Scientist: The target is a HEAT repeat domain-containing protein: MSERSKRMIEEYLKNIDELDQDLAVREIAATRLWETGDSKNQAIAEEIWKLLGTSEEEVEELKRNYVPKK

The starting antibody Fv, numbered sequentially along each chain, is: VH: EVQLVESGGGLVQPGGSLRLSCAASGFNLSDYGMNWVRQAPGKGLEWVSYIRGIGERSYYADSVKGRFTISRDNAKNSLYLQMNSLRAEDTAVYYCARLALLDTDDDDDDGFRYWGQGTLVTVSS VL: DIVMTQSPLSLPVTPGEPASISCRSSQSLVNEFGLIFLDWYLQKPGQSPQLLIYLGSSDFSGVPDRFSGSGSGTDFTLKISRVEAEDVGVYYCMQLVKSITFGQGTRLEIK

Co-folded model of the target and the binder:
Amino acid sequence: MSERSKRMIEEYLKNIDELDQDLAVREIAATRLWETGDSKNQAIAEEIWKLLGTSEEEVEELKRNYVPKK
Amino acid sequence: EVQLVESGGGLVQPGGSLRLSCAASGFNLSDYGMNWVRQAPGKGLEWVSYIRGIGERSYYADSVKGRFTISRDNAKNSLYLQMNSLRAEDTAVYYCARLALLDTDDDDDDGFRYWGQGTLVTVSS
Amino acid sequence: DIVMTQSPLSLPVTPGEPASISCRSSQSLVNEFGLIFLDWYLQKPGQSPQLLIYLGSSDFSGVPDRFSGSGSGTDFTLKISRVEAEDVGVYYCMQLVKSITFGQGTRLEIK
């Protein structure tokens, strides 16, 4: 994942601590990115989950739950 | 097949409380993030709350924050919405929903049915 | 917050003819990663909403081929190539870029 993409993710998350609905959208967006099956999207999903404070163990469980089936 | 069934709606006075339930079948509720979404009579859809499938993270729309609590009971495979300090503007049909992109693995016909049928909450004097 | 504006609000259509529903957002729905976080839902009479289109233009199995989503930036369209009686209902767009907000709905009716 590029350094530009990492910086964009960090700015995205820093600017949203104000509202629960913005945090909820990050949760759902990460899930949707993961479900696409695209490796770049999946790397972004992992970073979003980590920046939301998701433990490494929970990230691995989320990956198992949201596996694309098509 | 995936099924979600809401219950617990009814008529309540302003300032009162209600607890909505959503019974899930065809999947483990604890595996997925779940939402409550509401629809005032004759109006559009409004997101209310989200709970993560893993851990105990939950989020609320500003209009309900501090008054509503989302929770789940994994043993009963059920989602709940505790609604306190109810107001007239909370009057709506309340849906539980799994806002997933992808279906479970079998039915073309059922593939996008991740919403319950709804339960009506009326807040009136 | 991102305001979602749909047009038309009411859409009478003759069976067999095409229909087009517009959704406009107050901010771009193309996120920093180049993805379009916009869904289309259909709520048939007496039913709950059901997903038709995700990520702006993606469908999944079980959705008839006559439904298609297009658009980018702030302008999005749901098209029905040939309207059938079972397509009656209210169509909503929903964005997942900032907050979670729905358009006000477009009621499709058979005239």

Colleague: Every structure and binding effect here is computed rather than measured.

Scientist: The first trial makes heavy Y59L, heavy L101H and light F33L. What happens?

Colleague: Heavy Tyr59 lies against target Asp20, Leu23, Ala24 and Glu27, hydrogen bonding to Glu27. Heavy Leu101 touches target Arg32 and Glu35, and light Phe33 touches target Ile9 and Ile44. With the changes, predicted binding is weaker, so the starting design remains the template. No reliable pose emerges, though losing tyrosine's broad contact may contribute.

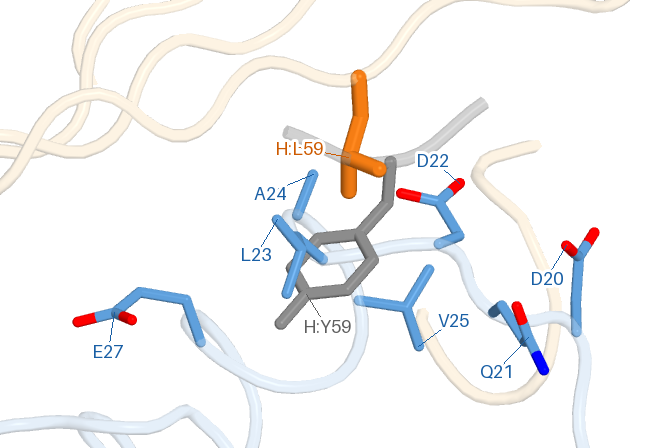
Heavy Y59L near target Asp20 and Glu27, with the old side chain gray, the new orange and target residues blue. Throughout, dashed lines are the polar contacts of just the one model drawn; the text follows the consensus of the predictions, so the two can differ.

Scientist: What about heavy Y32F, L99V and A100S? Tyr32 touches target Tyr66, Leu99's backbone bonds to target Arg32, and Ala100 grazes target Glu35.

Colleague: Predicted binding is improved, and this becomes the template. Phe32 and Val99 keep those contacts, Val99 adds target Ile28 and Thr31, and Ser100 hydrogen bonds to target Glu35 while touching Tyr66. A small hydroxyl plausibly suits that carboxylate, though no change is isolated.

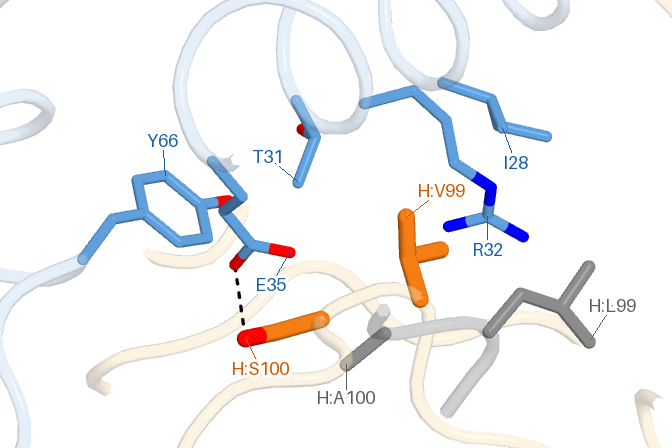
Heavy L99V and A100S with target Ile28, Arg32, Glu35 and Tyr66.

Scientist: And heavy L102D with light L35I? Heavy Leu102 rests on target Glu35, Tyr66, Val67 and Pro68, and light Leu35 on target Asn41.

Colleague: Predicted binding is essentially unchanged, so the template stays. Asp102 only brushes target Glu35, while light Ile35 reaches target Leu33. Lost and gained packing may offset each other.

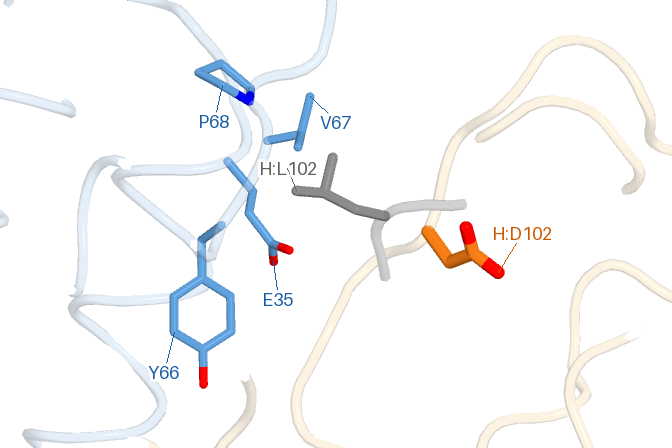
Heavy L102D beside target Glu35, Tyr66, Val67 and Pro68.

Scientist: How do heavy S58Q, heavy V99P and light S99N fare? Heavy Ser58 skims target Asp20, heavy Val99 meets target Ile28, Thr31 and Arg32, and light Ser99 engages target Gln21 and Asp22.

Colleague: Predicted affinity is about the same, and nothing carries forward. Heavy Pro99 and light Asn99 preserve the backbone bonds to target Arg32 and Asp22, respectively, which may explain the tolerance.

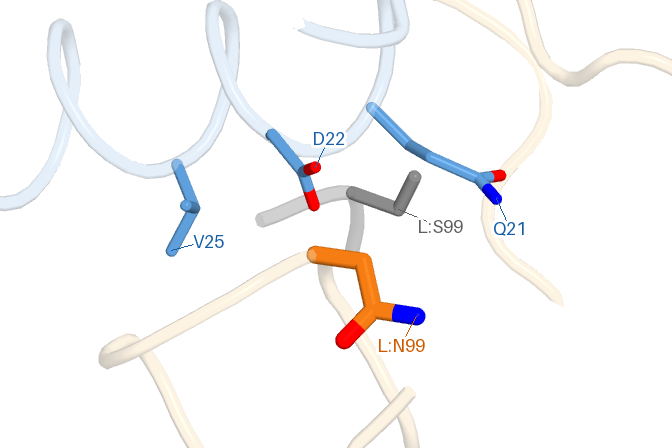
Light S99N with target Gln21, Asp22 and Val25.

Scientist: What of heavy D31F, heavy V99F and light L35V? Asp31 contacts target Asn65, Val99 sits on target Ile28 and Thr31, and Leu35 touches target Asn41.

Colleague: This is a better predicted binder and the new template. Phe31 lies on target Asn65, Phe99 on target Ile28, and Val35 on target Leu33. Hydrophobic fit may improve, but the credit belongs to the combination.

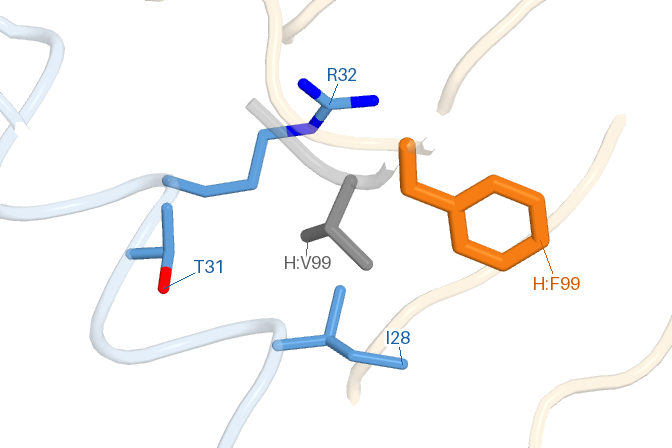
Heavy V99F among target Ile28, Thr31 and Arg32.

Scientist: Then heavy G33V and Y50F? Gly33 lightly touches target Tyr66, and Tyr50 covers target Ala24, Glu27 and Ile28.

Colleague: Predicted binding is much weaker than the template's. The complex cannot be placed with confidence, so crowding by branched valine or loss of the tyrosine hydroxyl is only a guess.

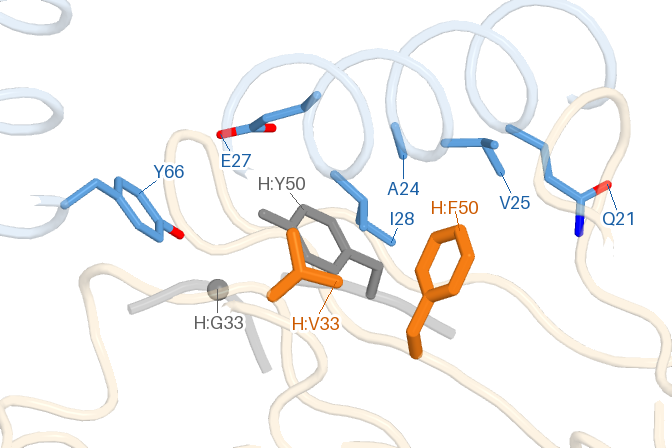
Heavy Y50F and G33V near target Ala24, Glu27, Ile28 and Tyr66.

Scientist: What follows from heavy F31L with light E32L and L96I? Phe31 touches target Asn65, Glu32 target Arg4, and Leu96 target Val25, Ile28 and Arg32.

Colleague: Predicted affinity is lower, and the template holds. Light Leu32 finds target Met8 and Tyr12, but Ile96 retains only target Arg32. Branching nearer the backbone may fit that helix less well.

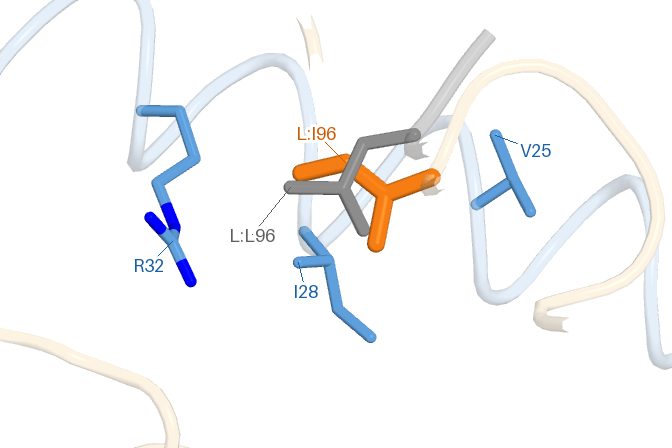
Light L96I against target Val25, Ile28 and Arg32.

Scientist: How about heavy L101I and L102S? Leu101's backbone bonds to target Glu35 and Lys69, while Leu102 leans on target Glu35, Tyr66 and Val67.

Colleague: Predicted binding is much stronger, making this the template. Ile101 packs against target Glu35. Ser102 hydrogen bonds to that glutamate and to target Val67's backbone, and heavy Arg52 gains a salt bridge to target Glu58. Serine probably satisfies polar groups that leucine's side chain cannot, though either change could contribute.

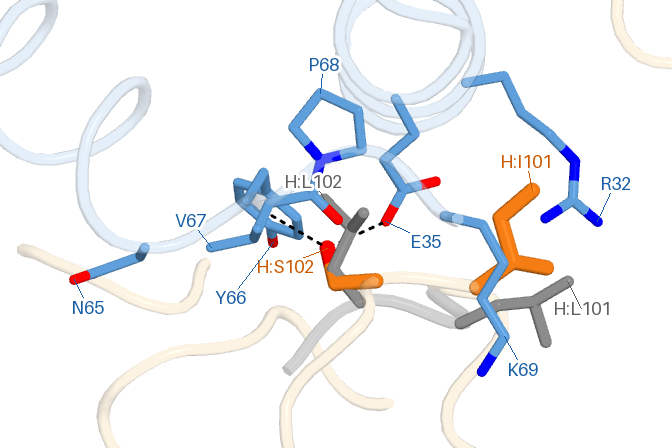
Heavy L102S and L101I with target Glu35, Tyr66 and Val67.

Scientist: And heavy D103N with light F37E and S99D? Asp103 contacts target Val67 and Lys69, Phe37 covers target Ala29 and Leu33, and Ser99 hydrogen bonds to target Asp22.

Colleague: Against the template, predicted binding is reduced. Asn103 disengages, Glu37 trades its packing for a salt bridge to target Arg32, and light Asp99 approaches target Asp22. Repulsion and lost packing probably outweigh the new bridge.

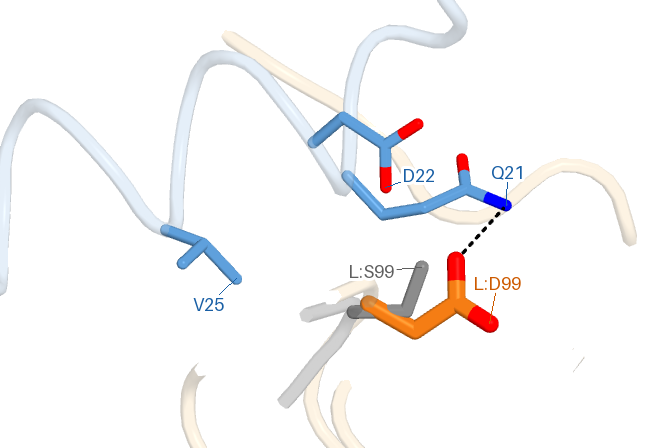
Light S99D near target Gln21 and Asp22.

Scientist: What do heavy G33D, I101V and Y114M do? Gly33's backbone bonds to target Tyr66, Ile101 contacts target Glu35, and Tyr114 has no lasting target partner.

Colleague: They leave predicted binding about level, so the template stays. Asp33 adds a hydrogen bond to target Tyr66 and Val101 keeps isoleucine's contacts, but heavy Tyr59 loses its bond to target Glu27, perhaps cancelling the gain.

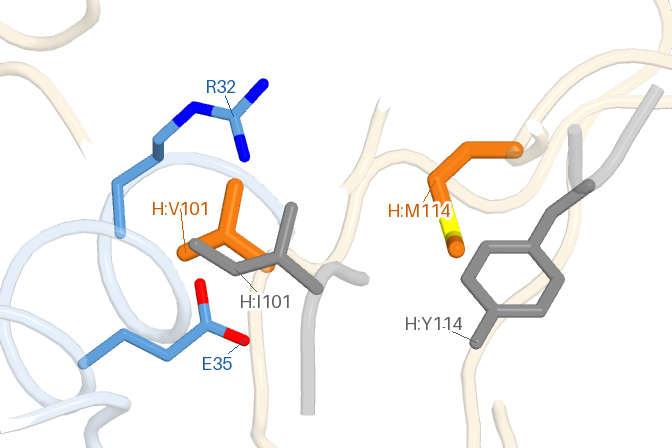
Heavy I101V and Y114M with target Arg32 and Glu35.

Scientist: What about heavy F31G with light L96K and I100L? Phe31 rests on target Asn65. Both light residues touch target Val25 and Ile28, and Leu96 also meets target Arg32.

Colleague: Predicted affinity is far lower than the template's. Leu100 preserves its contacts, but Gly31 keeps only a backbone bond, and Lys96 loses target Ile28 while placing positive charge beside target Arg32. Repulsion and thinner packing are likely causes.

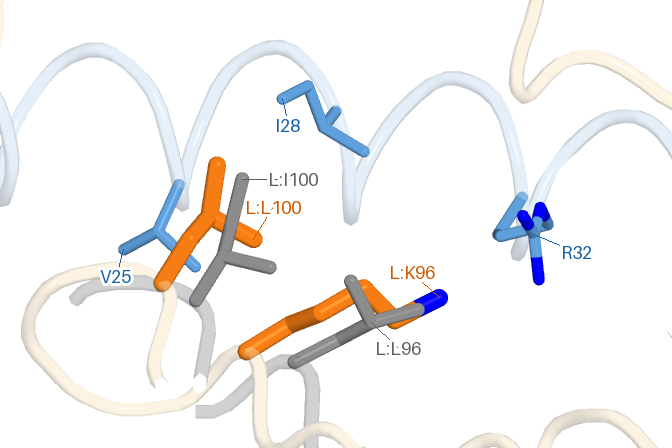
Light L96K and I100L beside target Val25, Ile28 and Arg32.

Scientist: And heavy Y50V with light L96P and S99D? Tyr50 and Leu96 pack along the target helix around Ile28, and Ser99 bonds to target Asp22.

Colleague: That is a much poorer predicted binder, and it is set aside. Without a trustworthy pose, contacts cannot explain why.

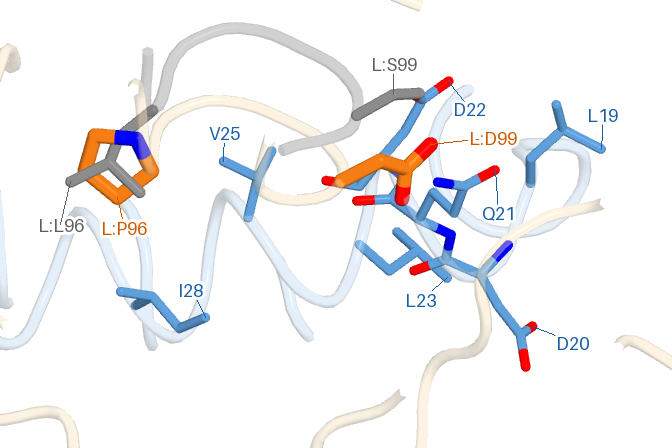
Light L96P and S99D, laid onto the template's pose, near target Asp22, Val25 and Ile28.

Scientist: How do heavy F31R, R52F and S102F turn out? Phe31 touches target Asn65, Arg52 pairs with target Glu27 and Glu58, and Ser102 bonds to target Glu35 and Val67.

Colleague: Predicted binding is weaker, leaving the template in place. Arg31 keeps its partner, but the new phenylalanines replace salt bridges and side-chain hydrogen bonds with packing. These acidic patches seem to prefer polar partners.

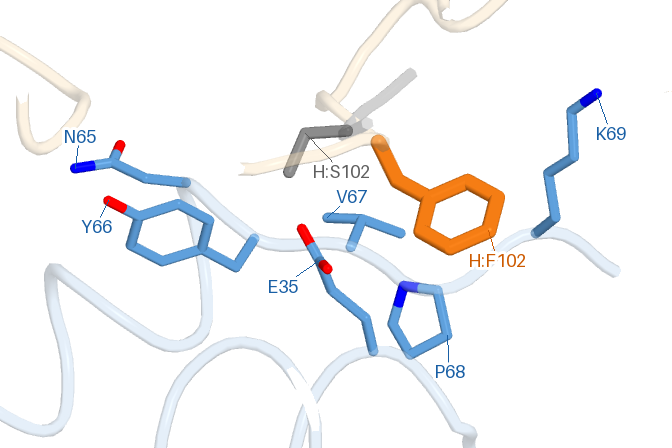
Heavy S102F with target Glu35, Val67 and Lys69.

Scientist: What of heavy S30V, F32T and S100N? Ser30 grazes target Asn65, Phe32 and Ser100 touch target Tyr66, and Ser100 bonds to target Glu35.

Colleague: Predicted binding is sharply reduced from the template's. Thr32 scarcely reaches target Tyr66. Asn100 still bonds to target Glu35, but heavy Ser102 loses its bond to target Val67. Lost aromatic packing and a shifted loop may both matter.

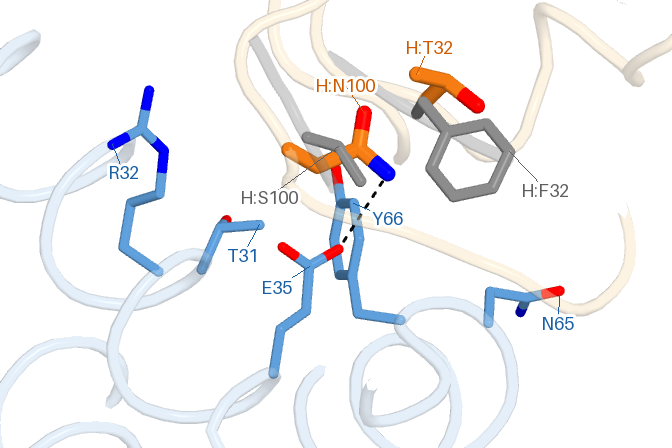
Heavy S100N and F32T near target Glu35, Asn65 and Tyr66.

Scientist: Then heavy I54F and S100W with light F33Y? Ile54 lies on target Glu58, Glu61 and Leu62, Ser100 bonds to target Glu35, and Phe33 meets target Ile44.

Colleague: The template stays, as predicted affinity is much lower. Tyr33 keeps its contact, but Phe54 loses target Glu58 and Trp100 loses the bond to target Glu35. The larger rings may fit poorly.

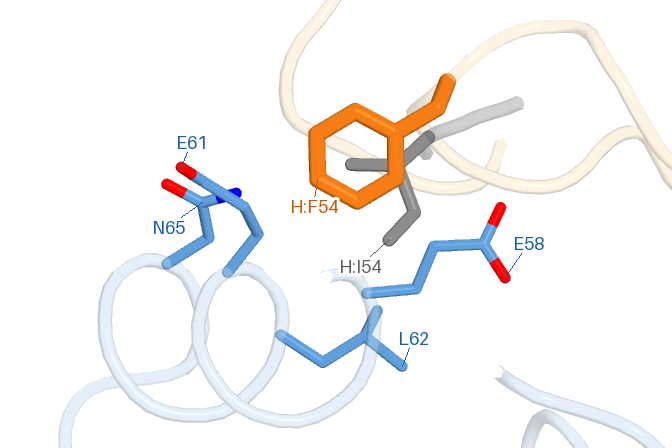
Heavy I54F against target Glu58, Glu61 and Leu62.

Scientist: How about heavy F31W and Y114D with light D39L? Phe31 touches target Asn65, Tyr114 has no stable target contact, and Asp39 forms a salt bridge with target Arg32.

Colleague: This is a poorer predicted binder than the template. Trp31 keeps its contacts and Asp114 remains disengaged, while Leu39 hardly reaches target Arg32. The missing salt bridge is the likeliest explanation.

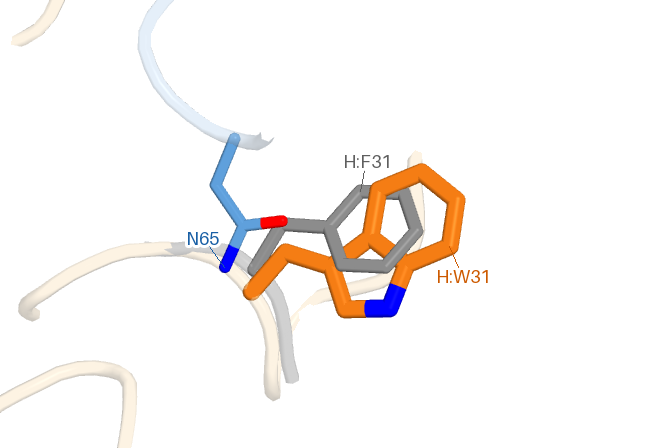
Heavy F31W beside target Asn65.

Scientist: And heavy Y59R with F99W? Tyr59 spans target Asp20, Leu23, Ala24 and Glu27, and Phe99 contacts target Ile28 and Arg32.

Colleague: Predicted binding is far weaker, so neither carries forward. Arg59 gains a salt bridge to target Asp20 but loses packing and hydrogen bonding with target Glu27. That loss may matter, as may Trp99's bulk despite its retained contacts.

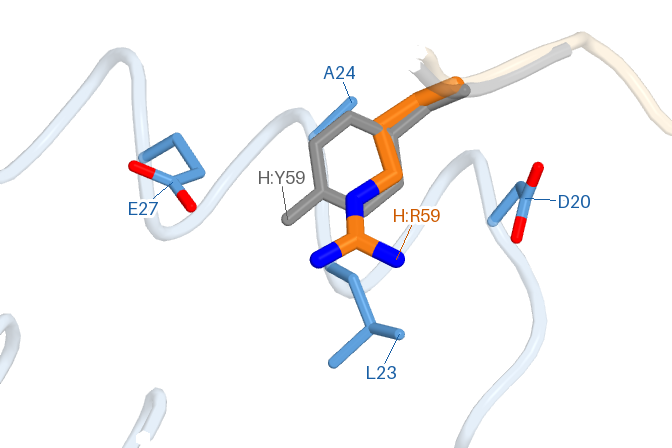
Heavy Y59R with target Asp20, Leu23, Ala24 and Glu27.

Scientist: Which design is best overall?

Colleague: It carries heavy D31F, Y32F, L99F, A100S, L101I and L102S, plus light L35V. Its predicted binding is much stronger than the starting design's, with a confidently modelled interface.

Its sequence is: VH: EVQLVESGGGLVQPGGSLRLSCAASGFNLSFFGMNWVRQAPGKGLEWVSYIRGIGERSYYADSVKGRFTISRDNAKNSLYLQMNSLRAEDTAVYYCARFSISDTDDDDDDGFRYWGQGTLVTVSS VL: DIVMTQSPLSLPVTPGEPASISCRSSQSLVNEFGVIFLDWYLQKPGQSPQLLIYLGSSDFSGVPDRFSGSGSGTDFTLKISRVEAEDVGVYYCMQLVKSITFGQGTRLEIK

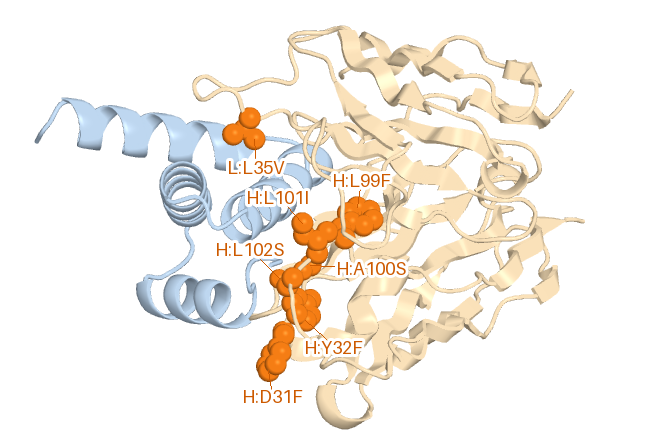
The final complex, with the target pale blue, the binder pale orange and side chains that differ from the start as orange spheres.

Scientist: What does this target want from a binder?

Colleague: The predictions favor small hydroxyl side chains at heavy 100 and 102, facing target Glu35 and the Tyr66–Val67 loop. They favor aromatics at heavy 31 and 32 against target Asn65 and Tyr66, and tyrosines at heavy 50 and 59 around target Glu27. Hydrophobic residues at heavy 99 and light 35, 37, 96 and 100 cover the target helix from Val25 to Leu33. Charges should complement: heavy Arg52 with target Glu27 and Glu58, and light Asp39 with target Arg32.

They disfavor like charges beside target Asp22 or Arg32, large rings at heavy 100 and 102, and stripping away aromatic packing. Since the changes come in groups, each single-position preference remains an inference.